User: The target is a beta-microseminoprotein-like protein from teleost fish, and the binder is a nanobody.

Target sequence: MQKYLTPALLLCALLSLSDAFCTAKVPTIGMTHCQDDVDKTWHAVGSSWRNSACMDCTCDGCCSAYGIPRGIPDDCVSVFDWKACDYIVHKKDDPTVLCTNYARVGK

Starting nanobody: QWQLVESGGGLVQAGGSLRLSCTASGFTGPSLVAGWYRQTAGNEREWVAFIYLSGSANYADSVKGRFTISRDNAKNTVYLQMNSLKPEDTAVYYCAAHVNRNSPKSWGQGTPVTVSS

Backbone model:
């Protein structure tokens, strides 16, 4: 399915390339709850939650729960763990040895 | 400080099975990544298997198809099911885990496994 991308969606994509990305949500004036756009779950105004896209959300918007590793050494590999909502960076030869010699963008 | 406690080691005949358990105490959530190592006398520890929080697993070539790592995050417990055991599997088995990305690896005390011919 082909999609027409709005300028707002393009801006959000560009922001995610520099740091942790956030989206804003249109205010739900007069409502007691808002709906998460990803999971379609309903949440009270003033609450916070994490959705299945690993975004930390309020009714005002969402931000990524994770940072993006940059400059990973050649002897390391990065794997995203959807339950941890984070990247695990470890040695190729020994997956139980976490790598520390790299930078993270965002969280 | 939290602790890892291994259990399930012992003596077994070749071709037999054992199930090792590693339970974490003194912390509020499941480990980010956990695994098993083994060590024979006079040698360095070698990793055997590890498991991500999601349940995705990796194995050393020497145990693929015979060993299975799994986890029960509600119990803060990681298991190693060891099938088709060989005398070469004789070692002290250690559980290891990282609580989060920035924590040092924590080790259990070890549980001995002996596989007799």
């Amino acid at each position: 399915m082909q999609k027409y991308l709005t300028p707002a969606l393009l801006l959000c994509a560009l922001l995610s390339l520099s740091d942790a990305f956030c989206t804003a949500k249109v205010p739900t004036i007069g409502m007691t709850h808002c709906q998460d756009d990803v999971d379609k779950t309903w949440h009270a105004v003033g609450s916070s939650w994490r959705n299945s896209a690993c975004m930390d959300c309020t009714c005002d918007g969402c931000c990524s729960a994770y940072g993006i590793p940059r400059g990973i050494p050649d002897d390391c590999v990065s794997v995203f763990d959807w339950k941890a909502c984070d990247y695990i960076v470890h040695k190729k030869d020994d997956p139980t040895v976490l790598c520390t010699n790299y930078a993270r963008v965002g969280k | 400080q939290w602790q890892l406690v291994e259990s399930g080691g012992g003596l077994v005949q070749a071709g037999g099975s054992l199930r090792l358990s590693c339970t974490a105490s003194g912390f509020t959530g499941p480990s980010l990544v956990a695994g098993w190592y083994r060590q024979t006398a006079g040698n360095e520890r070698e990793w055997v298997a590890f498991i991500y929080l999601s349940g995705s697993a990796n194995y050393a070539d020497s145990v693929k198809g015979r060993f299975t790592i799994s986890r029960d995050n509600a119990k803060n417990t990681v298991y190693l099911q060891m099938n088709s055991l060989k005398p070469e599997d004789t070692a002290v088995y250690y559980c290891a885990a990282h609580v989060n990305r920035n924590s040092p690896k924590s080790w259990g005390q070890g549980t001995p496994v002996t596989v007799s011919s």

How does this design sit on the target?

Expert: Its three CDR loops and two framework residues cover a patch of strands and loops. Numbering runs sequentially along each chain rather than by an antibody scheme. All structures and binding effects here are computed, not measured.

Binder L32, F50 and Y52 lie against the strand surface formed by target V79, I88 and H90, while the backbone of binder L53 and S54 hydrogen-bonds to target D81. Binder Y37, W47, H98 and K105 meet the target loop from D94 to L98, and binder R101 forms a salt bridge with target D86. This design is the first incumbent, the one to beat.

User: What does L53H do in CDR2?

Expert: L53H is predicted to be damaging. Leucine rests against target K83 and A84, whereas histidine leaves the nanobody without a reliable placement. A polar ring may suit that loop less well. L53 stays.

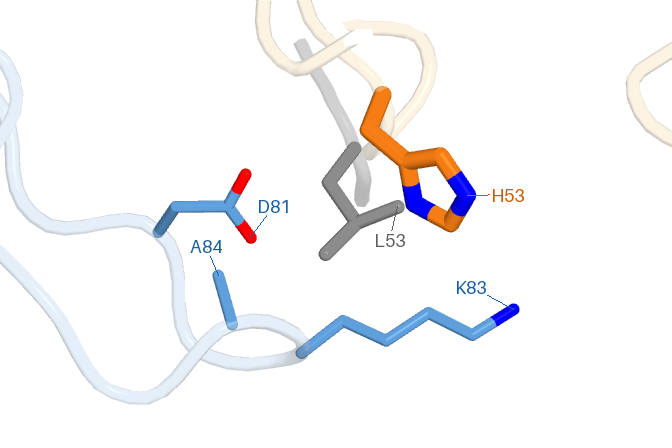
L53H is shown near target D81, K83 and A84, with the old side chain gray, the new one orange and target residues blue. Here and below, any dashes link polar atoms that lie close in one sampled model; the text goes by what most predictions agree on, which may be fewer bonds.

User: And K105R in CDR3?

Expert: K105R outperforms the incumbent by a wide margin in silico and is carried forward. Both side chains touch and hydrogen-bond to target T96, but arginine adds a salt bridge to target D94. Its longer reach and broad charged tip probably make that possible.

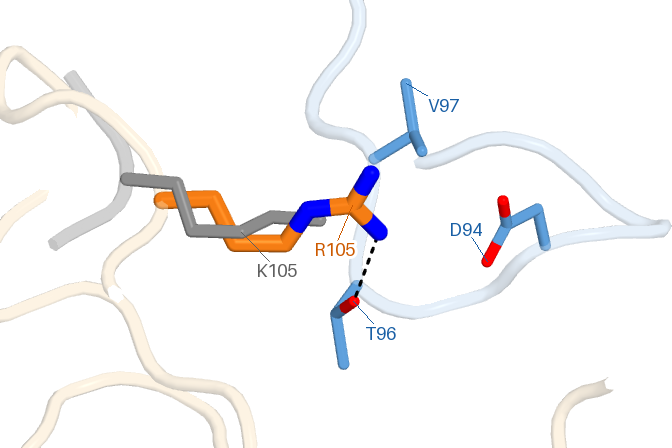
K105R is shown with target D94, T96 and V97.

User: What about H98R, also in CDR3?

Expert: H98R is computed to be strongly unfavorable. Histidine contacts target L98 and hydrogen-bonds to the backbone of target T96. Arginine yields no dependable arrangement, perhaps because it is too long for the site. The incumbent stands.

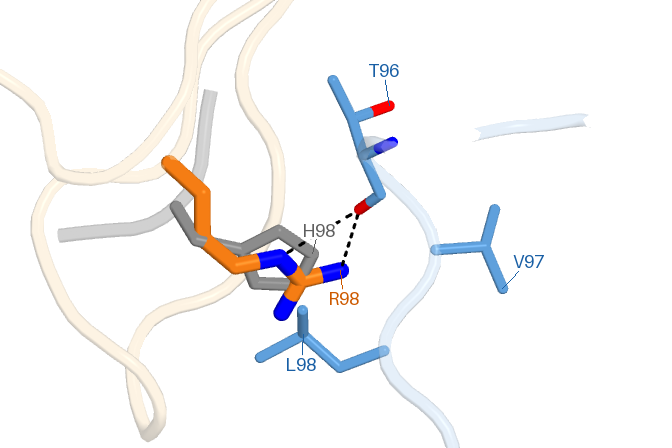
H98R appears beside target T96, V97 and L98.

User: How does S54N fare in CDR2?

Expert: S54N underperforms in silico, so serine remains. Asparagine keeps the backbone hydrogen bond to target D81 and adds packing against target D81 and W82. These contacts do not explain the decline.

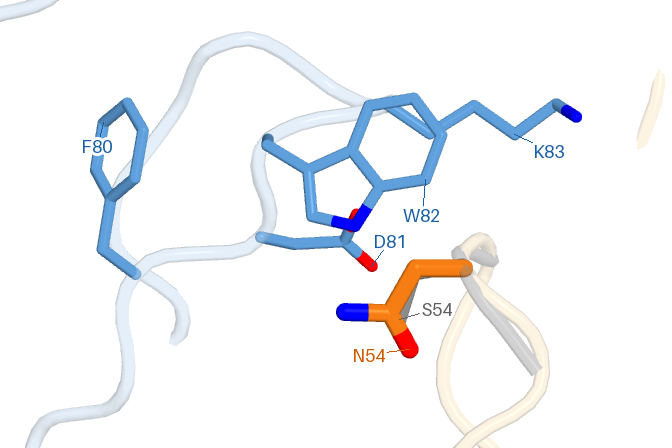
S54N is drawn with target F80, D81, W82 and K83.

User: What happens with R105Y?

Expert: R105Y is predicted to be severely damaging, and arginine stays. The complex can no longer be modelled with confidence. Tyrosine cannot supply the salt bridge to target D94, and its rigid ring may fit poorly beside target T96.

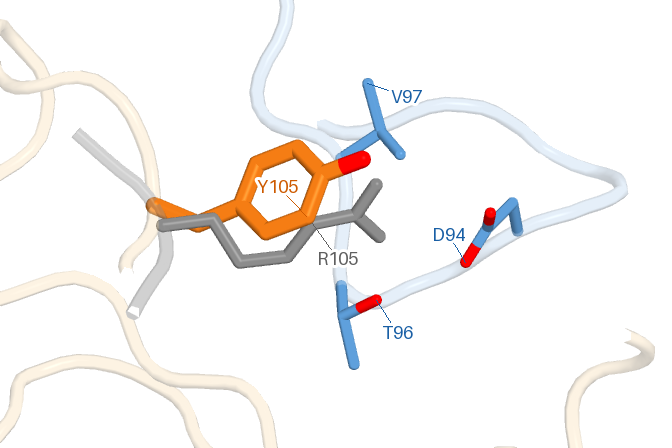
R105Y is shown beside target D94, T96 and V97.

User: And V33A in CDR1?

Expert: V33A underperforms greatly in silico and is dropped. Valine only grazes target I88 and L98, yet with alanine the binding geometry becomes uncertain. Nonpolar bulk here may fill space or support neighboring binder residues.

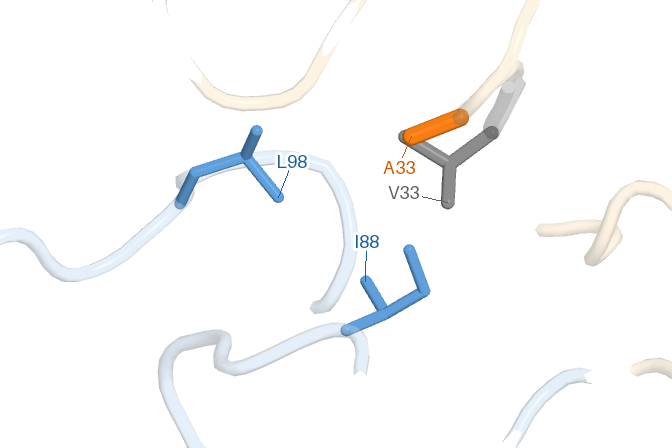
V33A appears with target I88 and L98.

User: What about V33L?

Expert: V33L is predicted to be advantageous and joins the incumbent. Where valine hardly reaches the target, leucine lies against target H90 and T96, although binder F50 loses its contact with T96. The extra carbon plausibly helps span the gap between target strand and loop.

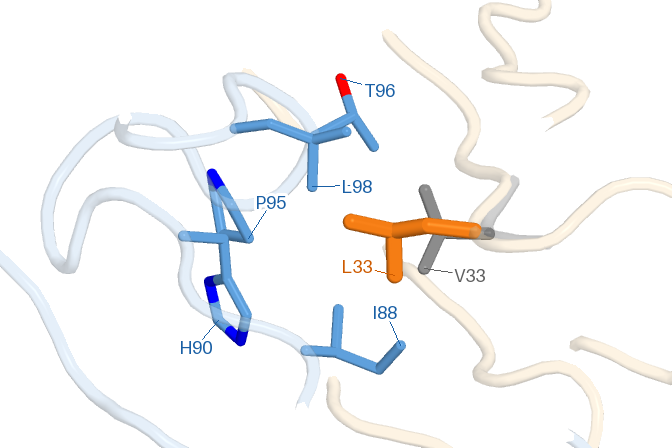
V33L is shown among target I88, H90, P95, T96 and L98.

User: How does L33I compare?

Expert: L33I is predicted to be tolerated, with essentially no change. Isoleucine touches the same target residues, H90 and T96, suggesting that size and nonpolar character matter more than branching. The incumbent keeps leucine.

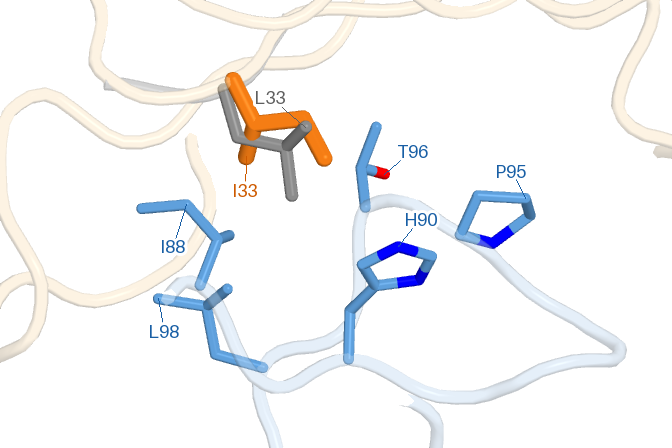
L33I is drawn among target I88, H90, P95, T96 and L98.

User: What does R105K do at this stage?

Expert: R105K is computed to be highly unfavorable, so R105 is retained. Lysine still holds target T96 but loses the salt bridge to target D94. Binder L33 and F50 also lose contact with target H90, and binder Y37 loses its bond to the backbone of target T96, though F50 regains contact with that threonine. Positive charge alone appears insufficient.

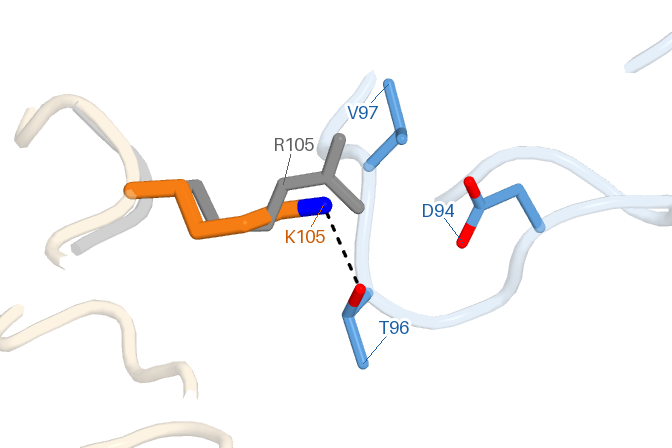
R105K appears with target D94, T96 and V97.

User: And the replacement H98V?

Expert: H98V is computed to be favorable, making this design the incumbent. Valine keeps the contact with target L98 while giving up the hydrogen bond to the backbone of target T96. Elsewhere, binder S54 gains a hydrogen bond to target D81, and binder Y37 stops packing against target D94. A compact nonpolar group may simply be a better partner for the target's leucine.

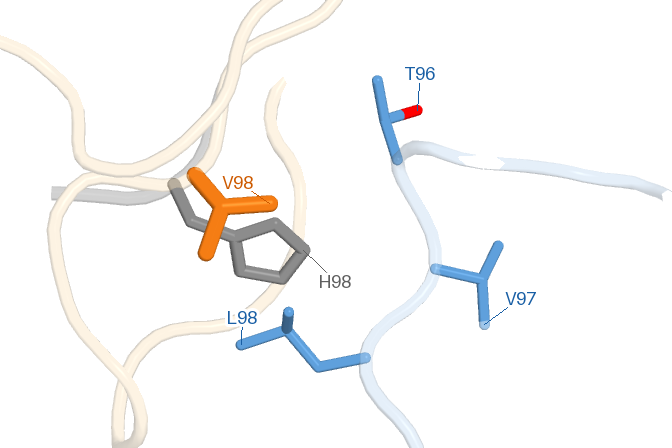
H98V is shown with target T96, V97 and L98.

User: What about V98W?

Expert: V98W is predicted to be very damaging, and valine stays. Valine's fit against target L98 gives way to an uncertain placement of the nanobody. Together with the arginine result, this suggests limited room.

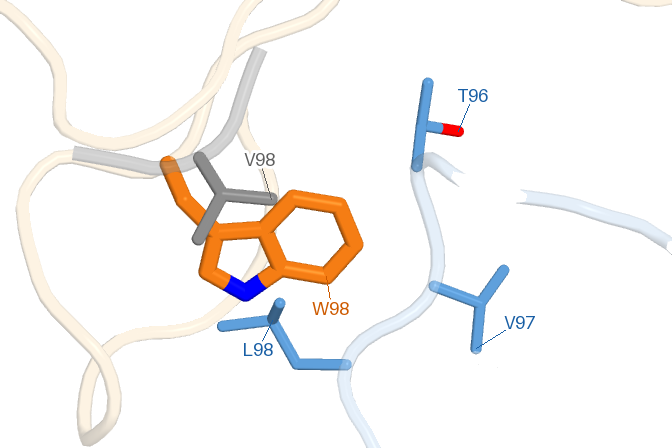
V98W is drawn beside target T96, V97 and L98.

User: How does L33R fare?

Expert: L33R underperforms the incumbent heavily in silico and is set aside. Leucine nestles against target H90 and T96, whereas arginine produces no trustworthy complex. Burying a long, charged side chain there is probably costly.

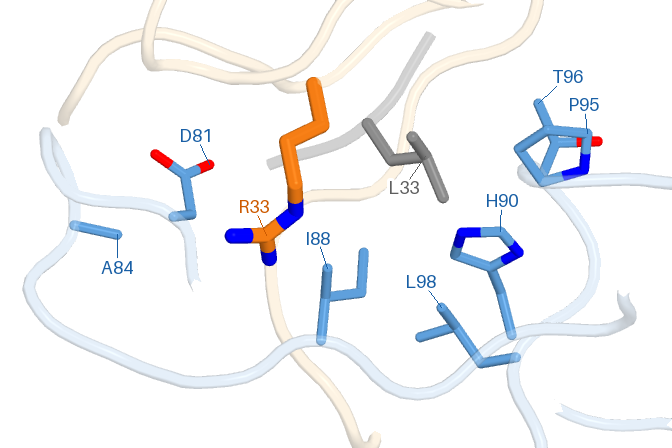
L33R appears among target residues including I88, H90, T96 and L98.

User: And Y52R in CDR2?

Expert: Y52R is computed to be strongly unfavorable. Arginine preserves the contacts with target V79 and I88 and the hydrogen bond to target H90, but loses tyrosine's packing against that histidine. New contacts from binder L33 to target I88 and L98, and from binder Y37 to target D94, do not compensate. The aromatic ring seems important, and Y52 remains.

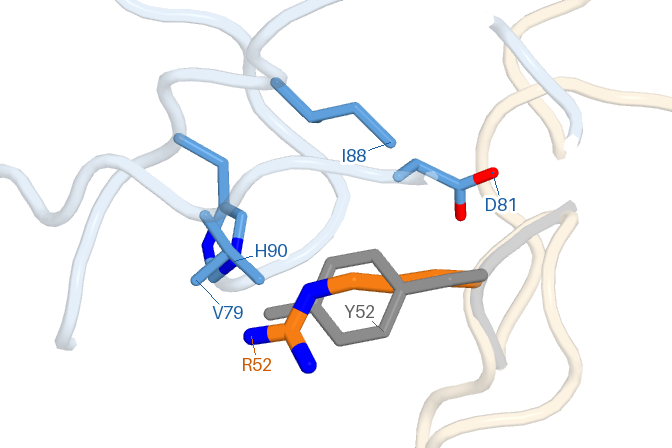
Y52R is shown with target V79, D81, I88 and H90.

User: What does R105T do?

Expert: R105T underperforms in silico, leaving the incumbent unchanged. Threonine touches target T96 and bonds to its backbone, while binder Y37 and A96 gain packing against target D94 and T96, respectively. However, the salt bridge disappears, as does the added bond from binder S54 to target D81, and those losses likely outweigh the gains.

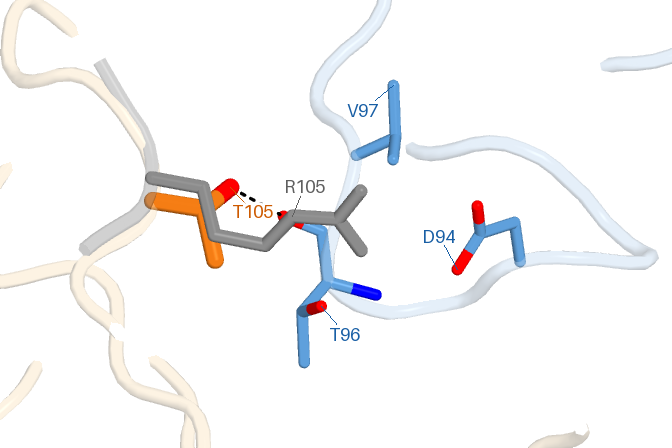
R105T is drawn with target D94, T96 and V97.

User: What about G35Y in CDR1?

Expert: G35Y is predicted to be severely damaging, so glycine stays. Glycine just brushes target T96, and with tyrosine no convincing binding arrangement emerges. There is probably no space for a large ring.

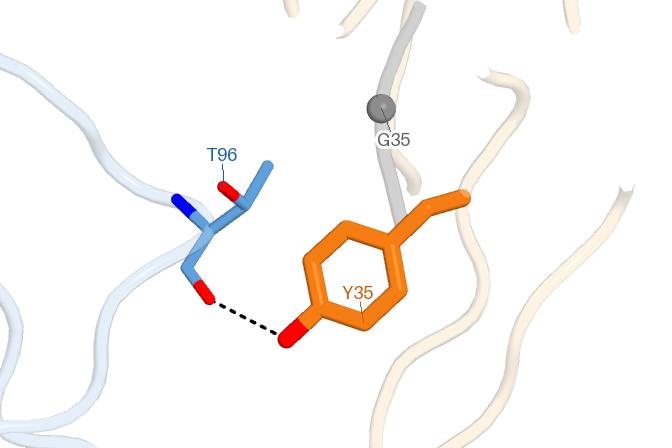
G35Y appears next to target T96.

User: And S54K?

Expert: S54K is predicted to be tolerated, about level with the incumbent, which keeps serine. Lysine retains the backbone bond to target D81 but loses serine's other bond to it, instead bonding to the backbone of target F80 and leaning on target D81 and W82. Binder L33 trades target T96 for I88, which binder Y52 no longer touches. These shifts may roughly cancel.

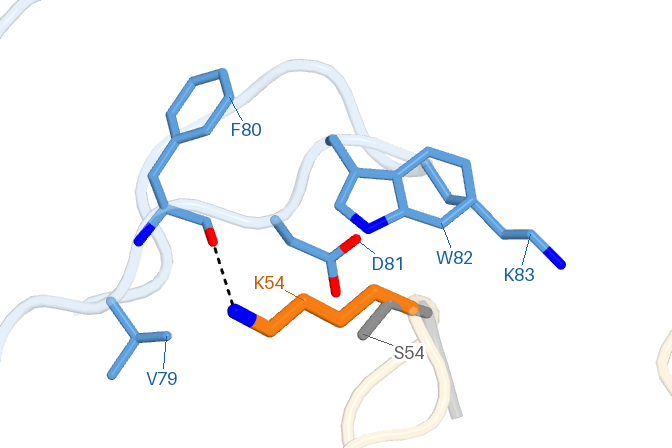
S54K is shown with target V79, F80, D81, W82 and K83.

User: Which design ranks highest overall?

Expert: The one carrying V33L/H98V/K105R, which far outperforms the start in silico and has a confidently predicted interface.

Final nanobody: QWQLVESGGGLVQAGGSLRLSCTASGFTGPSLLAGWYRQTAGNEREWVAFIYLSGSANYADSVKGRFTISRDNAKNTVYLQMNSLKPEDTAVYYCAAVVNRNSPRSWGQGTPVTVSS

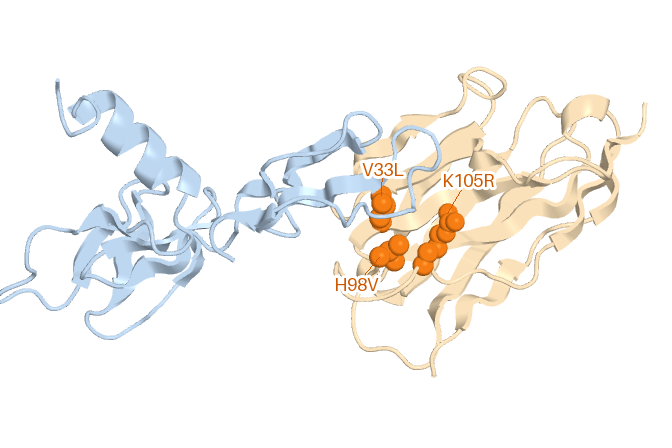
The whole final complex shows the target in pale blue, the binder in pale orange and the V33L/H98V/K105R side chains as orange spheres.

User: What does this target want from a binder?

Expert: Along the target loop, the predictions favor arginine at binder position 105 to engage target D94 and T96, a compact valine at 98 against target L98, and leucine or isoleucine at 33 against target H90 and T96. In CDR2 they favor tyrosine at 52 over target V79, I88 and H90, leucine at 53, and serine or lysine rather than asparagine at 54, beside target D81. Binder L32, Y37, W47, F50 and R101 also contribute modelled contacts, though no replacement tests them.

The predictions argue against long or bulky side chains at binder position 98, a large ring at 35, alanine or arginine at 33, arginine at 52 and histidine at 53. They also disfavor every tested alternative to R105, even the similarly charged lysine.